Stepwise editing of an antibody Fv against a cupin domain protein

The target was an (S)-ureidoglycine aminohydrolase cupin domain-containing protein from Mesangiospermae.

Target sequence: MAPKGPSRHGAPFAVNRWGCPPSKFPWTYSAKETCYLLKGKVKVYPEGSADEYVEIKAGDFVVFPKGMSCTWDVSETVDKHYNFE

Starting Fv, with the heavy chain (HC) and light chain (LC) each numbered sequentially: VH: DVQLQESGPSLVKPSQTLSLTCSVTGDSITRHFYSWIRKFPGNRLEYMGYVHGFDNIYYNPSLKSRISITRDTSKNQYYLDLNSVTTEDTATYYCANDLGLYWGQGTLVTVSA VL: DIVLTQSPATLSVTPGNSVSLSCRASQSVEKRLHWYQQKSHESPRLLIKYATERESGIPSRFSGSGSGTDFTLSINSVETEDFGMYFCQQVEDMPPTFGGGTKLEIK

Predicted starting complex, target first:
């Protein structure tokens, strides 16, 4: 949980941000997450799906439902803004 | 620049819980995930797990029921608890950012009666 | 788990000579492999990330090559400060795993 900022780049302190370099790891959303990807490229594989994925890249706006489990396969360093509900 | 520093006891008795703290300075621990890694005598390295958010935790299956990784964002710290230790858990414990790119100084923990 | 096998276990070299250290993965890790140096009583120092990308501040005598299962760390004209342990790490599949290390020592 983190406070909302007044703009994507306008506040030095009020933006939920997260990032990582290329890597592959599991991820679970305990709350609905709204995500805007500033940088990067990632394939998101829903749990139970070995070959099905959604590719998310810089500029994309994505909503992940509460309770979703997945694997992130990051191919380019990601930097995202996010909010929970 | 981001700096990581481990702290905790250097001696733990068998069957007790090993508890360590990683203090992070230079950035918020909410901006990345952070790891624990250990190095055994004889130079074998083992990735233990990471933490980000309260539902995005990974534990190496080899440590499954014994490991707990938690964080306190107000202190910018994250923690390792390893239960029911034996002498086989004697190792240098490191905190690291992400999956291990940049490491703290390390702290030697000896498990001995 | 992906097993990383490093060879040789120990490499004796006279300063000024060049060496190559091997890391072999039990299955493809594409280019998601890192190389670290660790000297006695120090933490691991990142040398090469993603198989070939030299970390900022690392001398140019260090280079990495390979993709898939076979990776090499090369040190051209070894200096006395280069002696110590070298580890590879894969981050393609969880859990990340490490090689057993190569000890580089003075001949």
């Amino acid at each position: 949980m983190a406070p909302k900022g007044p703009s994507r780049h306008g506040a030095p302190f009020a933006v939920n941000r997260w990032g990582c370099p290329p890597s592959k790891f599991p991820w679970t959303y305990s709350a609905k997450e709204t995500c805007y990807l500033l940088k990067g490229k990632v394939k998101v594989y829903p749990e139970g799906s070995a070959d099905e994925y959604v590719e998310i890249k810089a500029g994309d706006f994505v909503v992940f439902p509460k309770g979703m489990s997945c694997t992130w396969d990051v191919s380019e360093t990601v930097d995202k803004h996010y909010n929970f509900e | 620049d981001v700096q990581l520093q481990e702290s905790g006891p250097s001696l733990v008795k068998p069957s007790q819980t090993l508890s360590l703290t990683c203090s992070v300075t230079g950035d918020s621990i909410t901006r990345h995930f952070y790891s624990w890694i250990r190095k055994f005598p004889g130079n074998r390295l083992e990735y233990m797990g990471y933490v980000h958010g309260f539902d995005n935790i990974y534990y190496n299956p080899s440590l499954k029921s014994r490991i707990s990784i938690t964080r306190d964002t107000s202190k910018n710290q994250y923690y390792l608890d390893l239960n029911s230790v034996t002498t086989e858990d004697t190792a240098t414990y490191y905190c690291a950012n992400d999956l291990g790119l940049y490491w703290g100084q390390g702290t030697l923990v000896t498990v001995s009666a | 788990d992906i097993v990383l096998t490093q060879s040789p276990a120990t490499l004796s070299v006279t300063p000024g000579n060049s060496v190559s250290l091997s890391c072999r993965a039990s299955q493809s890790v594409e280019k998601r492999l890192h190389w670290y140096q660790q000297k006695s009583h120090e933490s691991p120092r990142l040398l090469i990330k993603y198989a070939t990308e030299r970390e900022s501040g690392i001398p140019s005598r260090f280079s990495g090559s390979g993709s898939g299962t076979d990776f090499t760390l090369s040190i051209n004209s070894v200096e006395t400060e280069d002696f110590g342990m070298y580890f590879c790490q894969q981050v393609e599949d969880m859990p990340p795993t490490f090689g057993g290390g190569t000890k580089l020592e003075i001949k």

All structures and outcomes described here were computed by a model, and none was measured experimentally.

Step 1. Introducing HC L99F left predicted binding about steady. In CDR-H3, the leucine had only grazed target S23, whereas the phenylalanine packed against it. A small polar serine offers an aromatic ring little surface to bury, which may be why the closer contact brought no clear benefit. The starting sequence remained the working design.

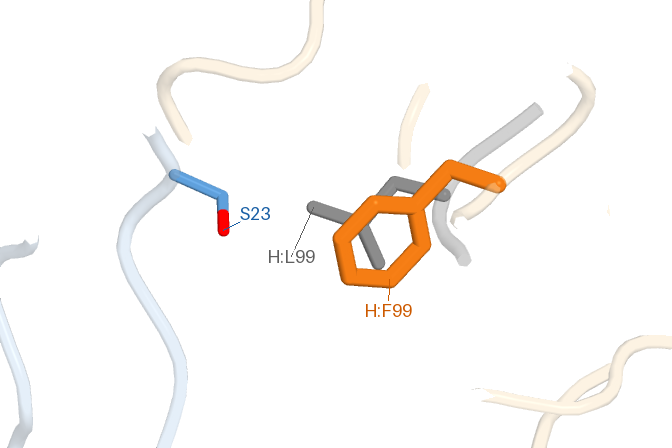
HC L99F beside target S23, with the old side chain in gray, the new one in orange and the target in blue. Each close-up shows one of several predicted models, with close polar atoms joined by dashes; the text follows the consensus of the predictions, so the two can differ.

Step 2. After HC T30K, the binder showed a predicted loss in affinity relative to the working design. The CDR-H1 threonine had lain at the fringe of target R17, W18 and Y82, and the lysine brushed only R17 and W18. A long, positively charged side chain may have been unwelcome near the target arginine, although such faint contacts could not establish this. The edit was dropped.

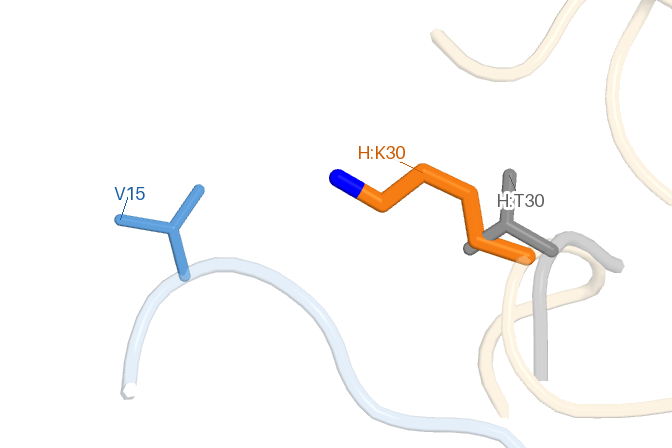
HC T30K, shown with target V15.

Step 3. In the modelled complex, HC G53Y was an affinity-enhancing change. The CDR-H2 glycine had made no stable contact with the target. The tyrosine packed against target W18, W27, E33, K80, Y82 and F84, and hydrogen-bonded to E33 and K80. This aromatic patch with charged residues within reach appeared well suited to a ring bearing a hydroxyl group. The gain evidently outweighed the loss of the HC D55 contacts with target S30 and of HC N56 packing on target W27. The variant became the working design.

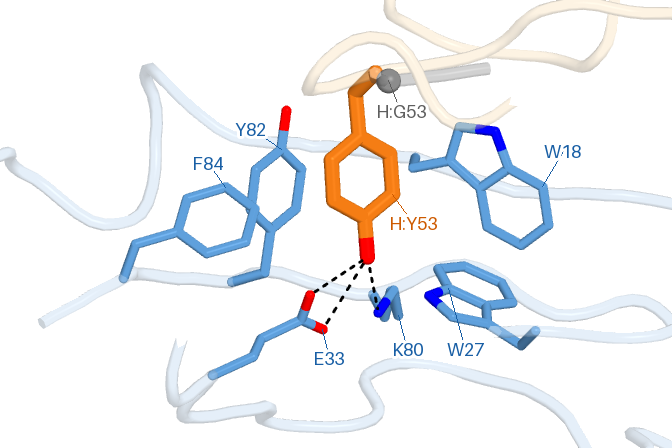
HC G53Y among target W18, W27, E33, K80, Y82 and F84.

Step 4. Introducing LC R32Q gave far looser predicted binding. In CDR-L1, the arginine had packed on target S23, formed a salt bridge with D73 and hydrogen-bonded to the backbone of V74. With glutamine, the binder could not be placed on the target with confidence, so no new contacts could be assigned. Glutamine can donate hydrogen bonds but is shorter and uncharged, suggesting that the reach and charge of arginine anchored the LC. The arginine was retained.

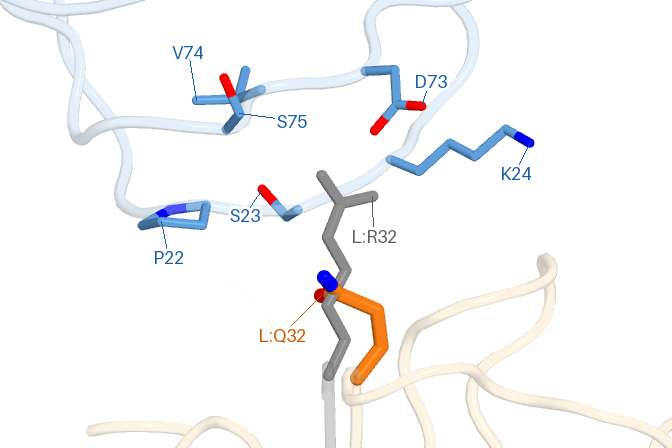
LC R32Q with target P22, S23, K24, D73, V74 and S75.

Step 5. After HC T30S, the binder showed a predicted gain in affinity over the working design. Threonine had lightly touched target R17 and W18, and serine was similarly peripheral, adding only a faint contact with Y82. The contacts did not explain the gain. Taken with the lysine of step 2, the result suggested that a small side chain suited this position. The edit was carried forward.

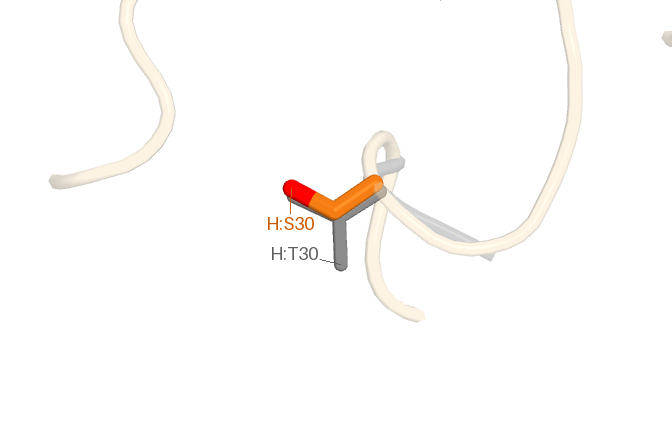
HC T30S, with no target residue near enough to be drawn.

Step 6. For the binder in complex with the target, HC H32Y was predicted to reduce affinity. The CDR-H1 histidine had hydrogen-bonded to the backbone of target G19, while the tyrosine merely skimmed W18 and G19. Elsewhere, HC Y53 regained packing on target F84, a contact that came and went between models. In this background, the larger ring seemed to give up a directional bond without seating well enough to compensate. The working design was unchanged.

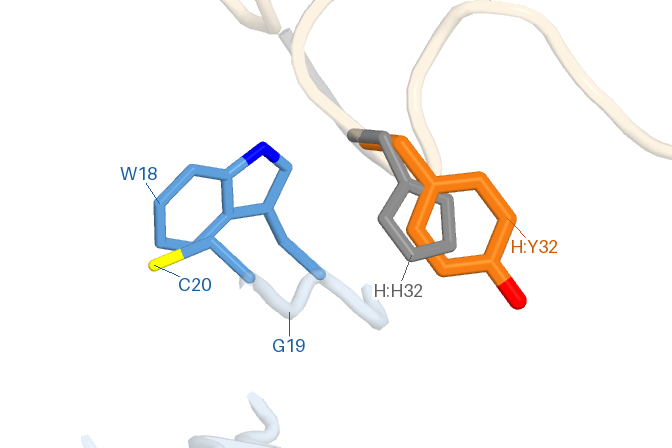
HC H32Y next to target W18, G19 and C20.

Step 7. Introducing LC E92D left predicted binding essentially level. Both glutamate and aspartate at this CDR-L3 position made only glancing contact with target K24, and HC Y53 again picked up target F84. Shortening a peripheral side chain while preserving its charge apparently mattered little. The edit was not adopted.

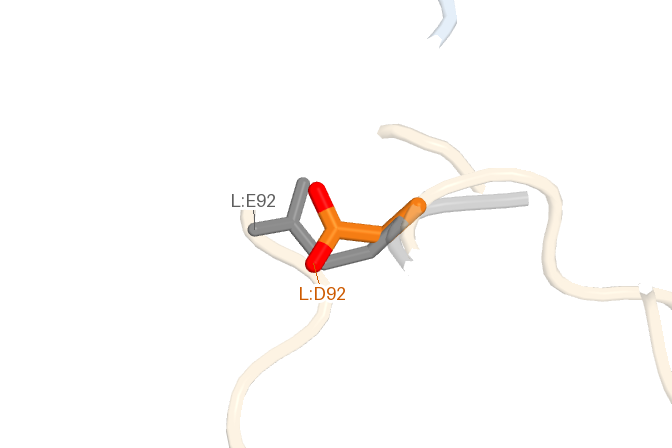
LC E92D, with no target residue close enough to appear.

Step 8. After HC H32Y, HC F54H and LC V91M were made together, the binder showed a predicted gain in affinity. HC Y32 again gave up the histidine's hydrogen bond to target G19, but this time packed on that residue. In CDR-H2, HC F54 had rested on target S30, A31 and F84. The histidine packed on W27, Y29 and F84 and hydrogen-bonded to E33 and to both the side chain and backbone of S30, as befits a polar ring on a mixed surface. In CDR-L3, LC V91 had scarcely reached target S23 and K24, whereas methionine packed on P21 and S23 and made a backbone-to-backbone hydrogen bond with K24.

The surrounding contacts also shifted. HC F33 gained packing on target W27, HC Y53 on target F84, and HC N56 a hydrogen bond to the backbone of target T28. HC Y50 lost its contacts with target F25 and P26, and HC H52 its packing on target W18. This step alone could not apportion the credit, and all three edits entered the working design.

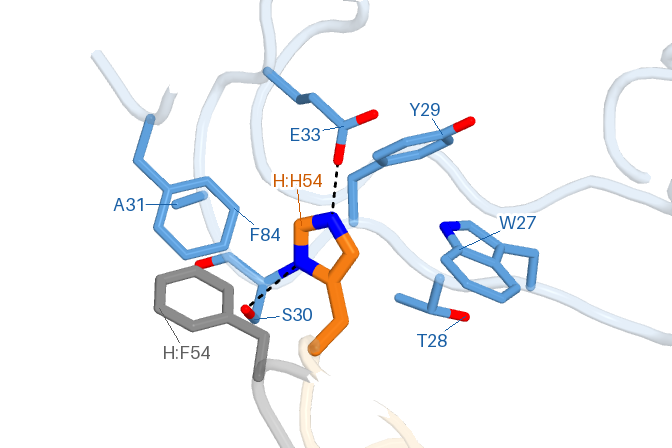
HC F54H with target W27, T28, Y29, S30, A31, E33 and F84.

Step 9. In the modelled complex, the reversion LC M91V was a strongly affinity-reducing change. Packing on target P21 and S23 and the backbone bond to K24 gave way to slight contacts with P22, S23 and K24. HC F33 also lost target W27 and LC R32 lost target P22, although HC Y50 and LC Y50 recovered hydrogen bonds to the backbones of target P26 and P22, respectively. The reversion isolated methionine as important in this background, probably because its long, flexible side chain reached a surface that the short, branched valine could not. Methionine was kept.

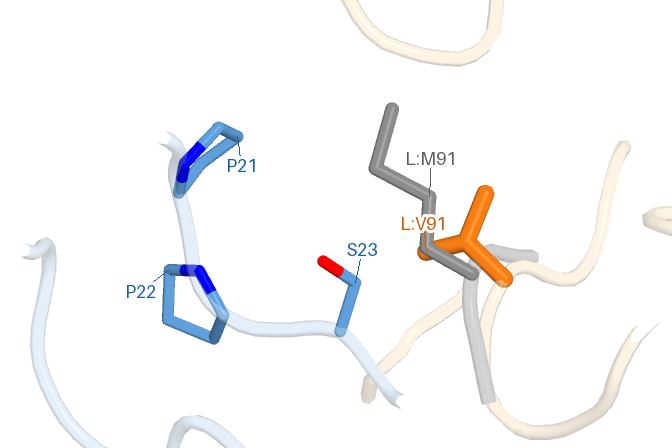
LC M91V beside target P21, P22 and S23.

Step 10. Introducing HC R31L, HC Y32V and LC E92L together gave much looser predicted binding. Beforehand, HC R31 in CDR-H1 had packed on target R17 despite their like charges, bonded backbone to backbone with G19 and formed a salt bridge with D79. HC Y32 had packed on target G19, and LC E92 had lain at the edge of target K24. The variant yielded no reliable bound structure. Aliphatic side chains could not have supplied the salt bridge, but the loss could not be assigned to any one edit. None was carried forward.

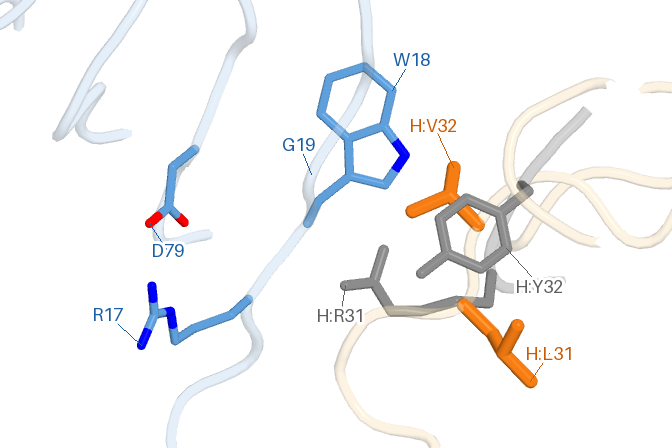
HC R31L and HC Y32V with target R17, W18, G19 and D79.

Step 11. After LC Y50D, the binder showed a predicted gain in affinity over the working design. The CDR-L2 tyrosine had packed on target P22 and hydrogen-bonded to the backbone of S75. Aspartate kept the packing and lost the bond, so the contacts did not account for the improvement. They did indicate that a large ring was unnecessary beside this proline. The variant became the working design.

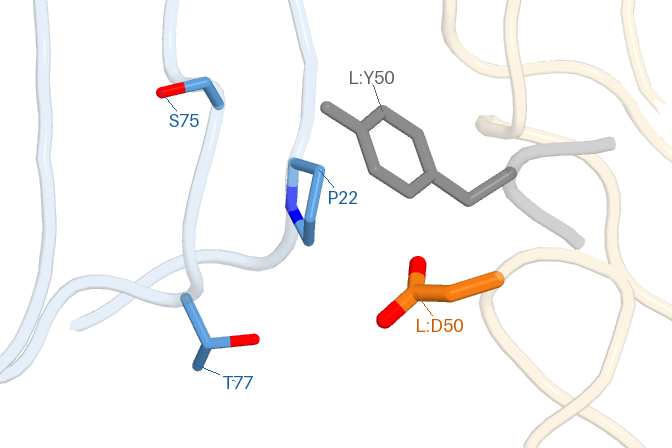
LC Y50D near target P22, S75 and T77.

Step 12. For the bound complex, HC R31F was predicted to reduce affinity sharply. Phenylalanine preserved the packing on target R17 and the backbone bond with G19, and added packing on R8 and H9, but the salt bridge with D79 disappeared. HC D1 and V2 acquired contacts with K4, G5 and S7 near the target's N-terminus, while HC Y32 lost target G19 and HC H54 lost packing on target S30. The salt bridge thus seemed worth more than these new contacts and the relief of like-charge repulsion combined. The edit was discarded.

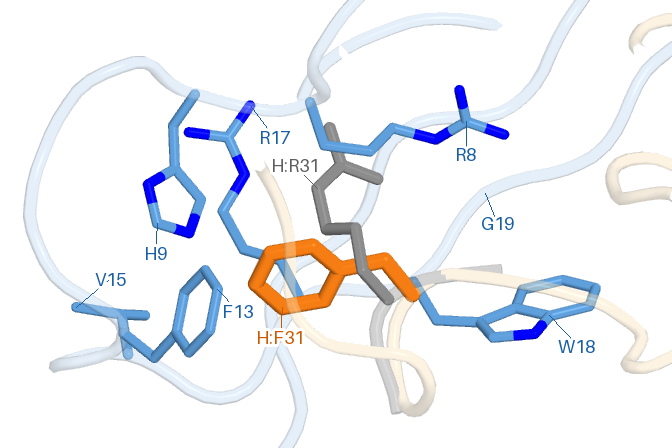
HC R31F with target R8, H9, F13, V15, R17, W18 and G19.

Step 13. Introducing HC F33L gave far looser predicted binding. This CDR-H1 phenylalanine had packed on target W18, C20, F25 and W27, whereas leucine reached only W18 and F25. HC H54 lost packing on target S30, and HC Y50 regained its hydrogen bond to the backbone of target P26. Hydrophobicity alone appeared insufficient, probably because a broad, flat ring was needed to span this aromatic cluster. Phenylalanine was retained.

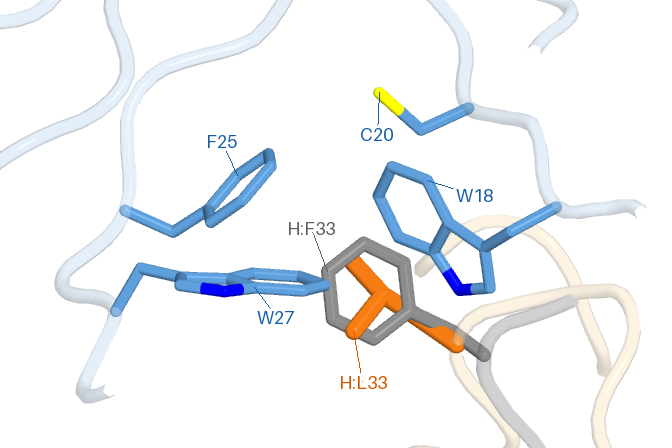
HC F33L against target W18, C20, F25 and W27.

Step 14. After HC R31Y, the binder showed a predicted loss in affinity. Tyrosine packed on target H9 and R17 and kept the backbone bond with G19, but lacked the arginine's salt bridge with D79. As in step 12, HC D1 and V2 engaged the target's N-terminal segment and HC Y32 lost target G19. The loss was milder than with phenylalanine, for no reason clear from the contacts, yet both rings pointed to the value of the positive charge. The working design stood.

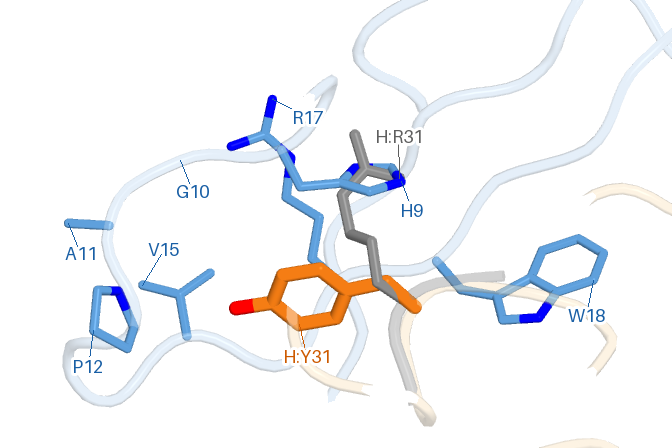
HC R31Y with target H9, G10, A11, P12, V15, R17 and W18.

Step 15. In the modelled complex, HC G26W was a roughly affinity-neutral change. Glycine and tryptophan alike only brushed target F13 from this CDR-H1 position. Unlike the ring added in step 3, this one found no surface to pack into, which probably explained its lack of effect. It was not carried forward.

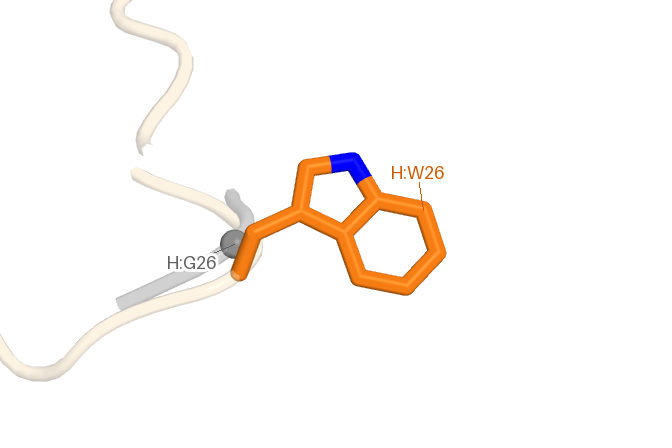
HC G26W, with no target residue within drawing range.

Step 16. Introducing HC F33A loosened predicted binding greatly. The packing on target W18, C20, F25 and W27 vanished, and alanine made no lasting contact. HC R31 also lost its backbone bond with target G19 and its salt bridge with D79, and HC Y32 lost its packing on target G19. The ring therefore seemed both to fill the aromatic cluster and to hold the neighbouring CDR-H1 residues in place. The edit was rejected.

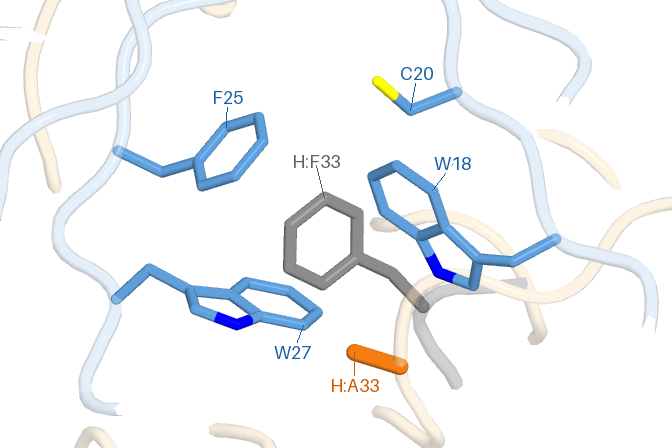
HC F33A with target W18, C20, F25 and W27.

Step 17. After HC D27N, HC S30D and HC Y53I were combined, the binder showed a predicted loss in affinity. In CDR-H1, HC D27 had packed on target F13, but asparagine held no contact, and HC D30 remained as peripheral to target R17, W18 and Y82 as the serine had been. HC I53 still packed on target W18, W27 and Y82 but lost F84 and all contact with E33 and K80, including the hydrogen bonds. HC H52 and N56 gained packing on target W18 and W27, respectively, while HC Y32, F33 and H54 lost packing on target G19, W27 and S30. Removal of the tyrosine was a plausible cause, in keeping with step 3, but was not isolated here. None of the edits was kept.

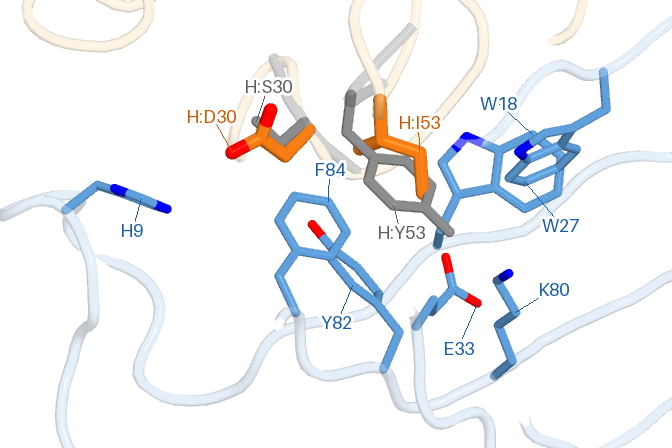
HC Y53I and HC S30D with target H9, W18, W27, E33, K80, Y82 and F84.

The best design overall was that of step 11, carrying HC T30S, H32Y, G53Y and F54H with LC Y50D and V91M. It was predicted to bind far better than the starting Fv, and its interface was modelled with confidence.

Final sequence: VH: DVQLQESGPSLVKPSQTLSLTCSVTGDSISRYFYSWIRKFPGNRLEYMGYVHYHDNIYYNPSLKSRISITRDTSKNQYYLDLNSVTTEDTATYYCANDLGLYWGQGTLVTVSA VL: DIVLTQSPATLSVTPGNSVSLSCRASQSVEKRLHWYQQKSHESPRLLIKDATERESGIPSRFSGSGSGTDFTLSINSVETEDFGMYFCQQMEDMPPTFGGGTKLEIK

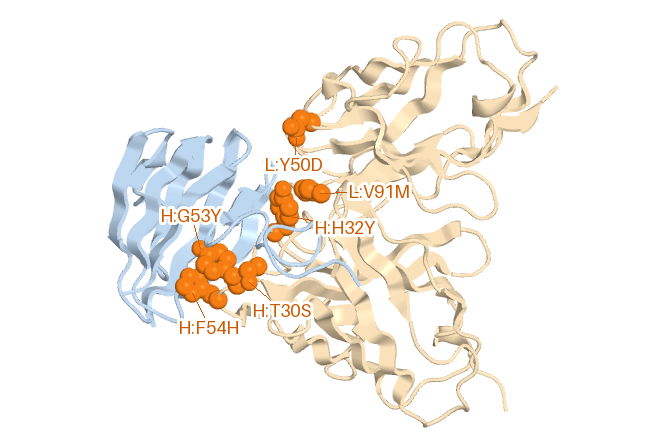
The whole final complex, with the target in pale blue, the binder in pale orange and the side chains that differ from the start as orange spheres.

Taken together, the predictions favored two aromatic anchors on the target's strands: phenylalanine at HC 33, spanning target W18, C20, F25 and W27, and tyrosine at HC 53, packing into the adjoining aromatic patch while hydrogen-bonding to target E33 and K80. They also favored arginines at HC 31 and LC 32, paired with target D79 and D73, and a long, flexible methionine at LC 91 against target P21 and S23. Serine at HC 30 and aspartate at LC 50 were preferred for reasons the contacts left open. HC H54 and Y32 were favorable only as part of a combination, and the latter was unfavorable alone. The changes to avoid were neutralizing either arginine, shrinking HC F33 or LC M91, and placing lysine at HC 30, while added bulk at HC 26 or HC 99 offered no predicted advantage.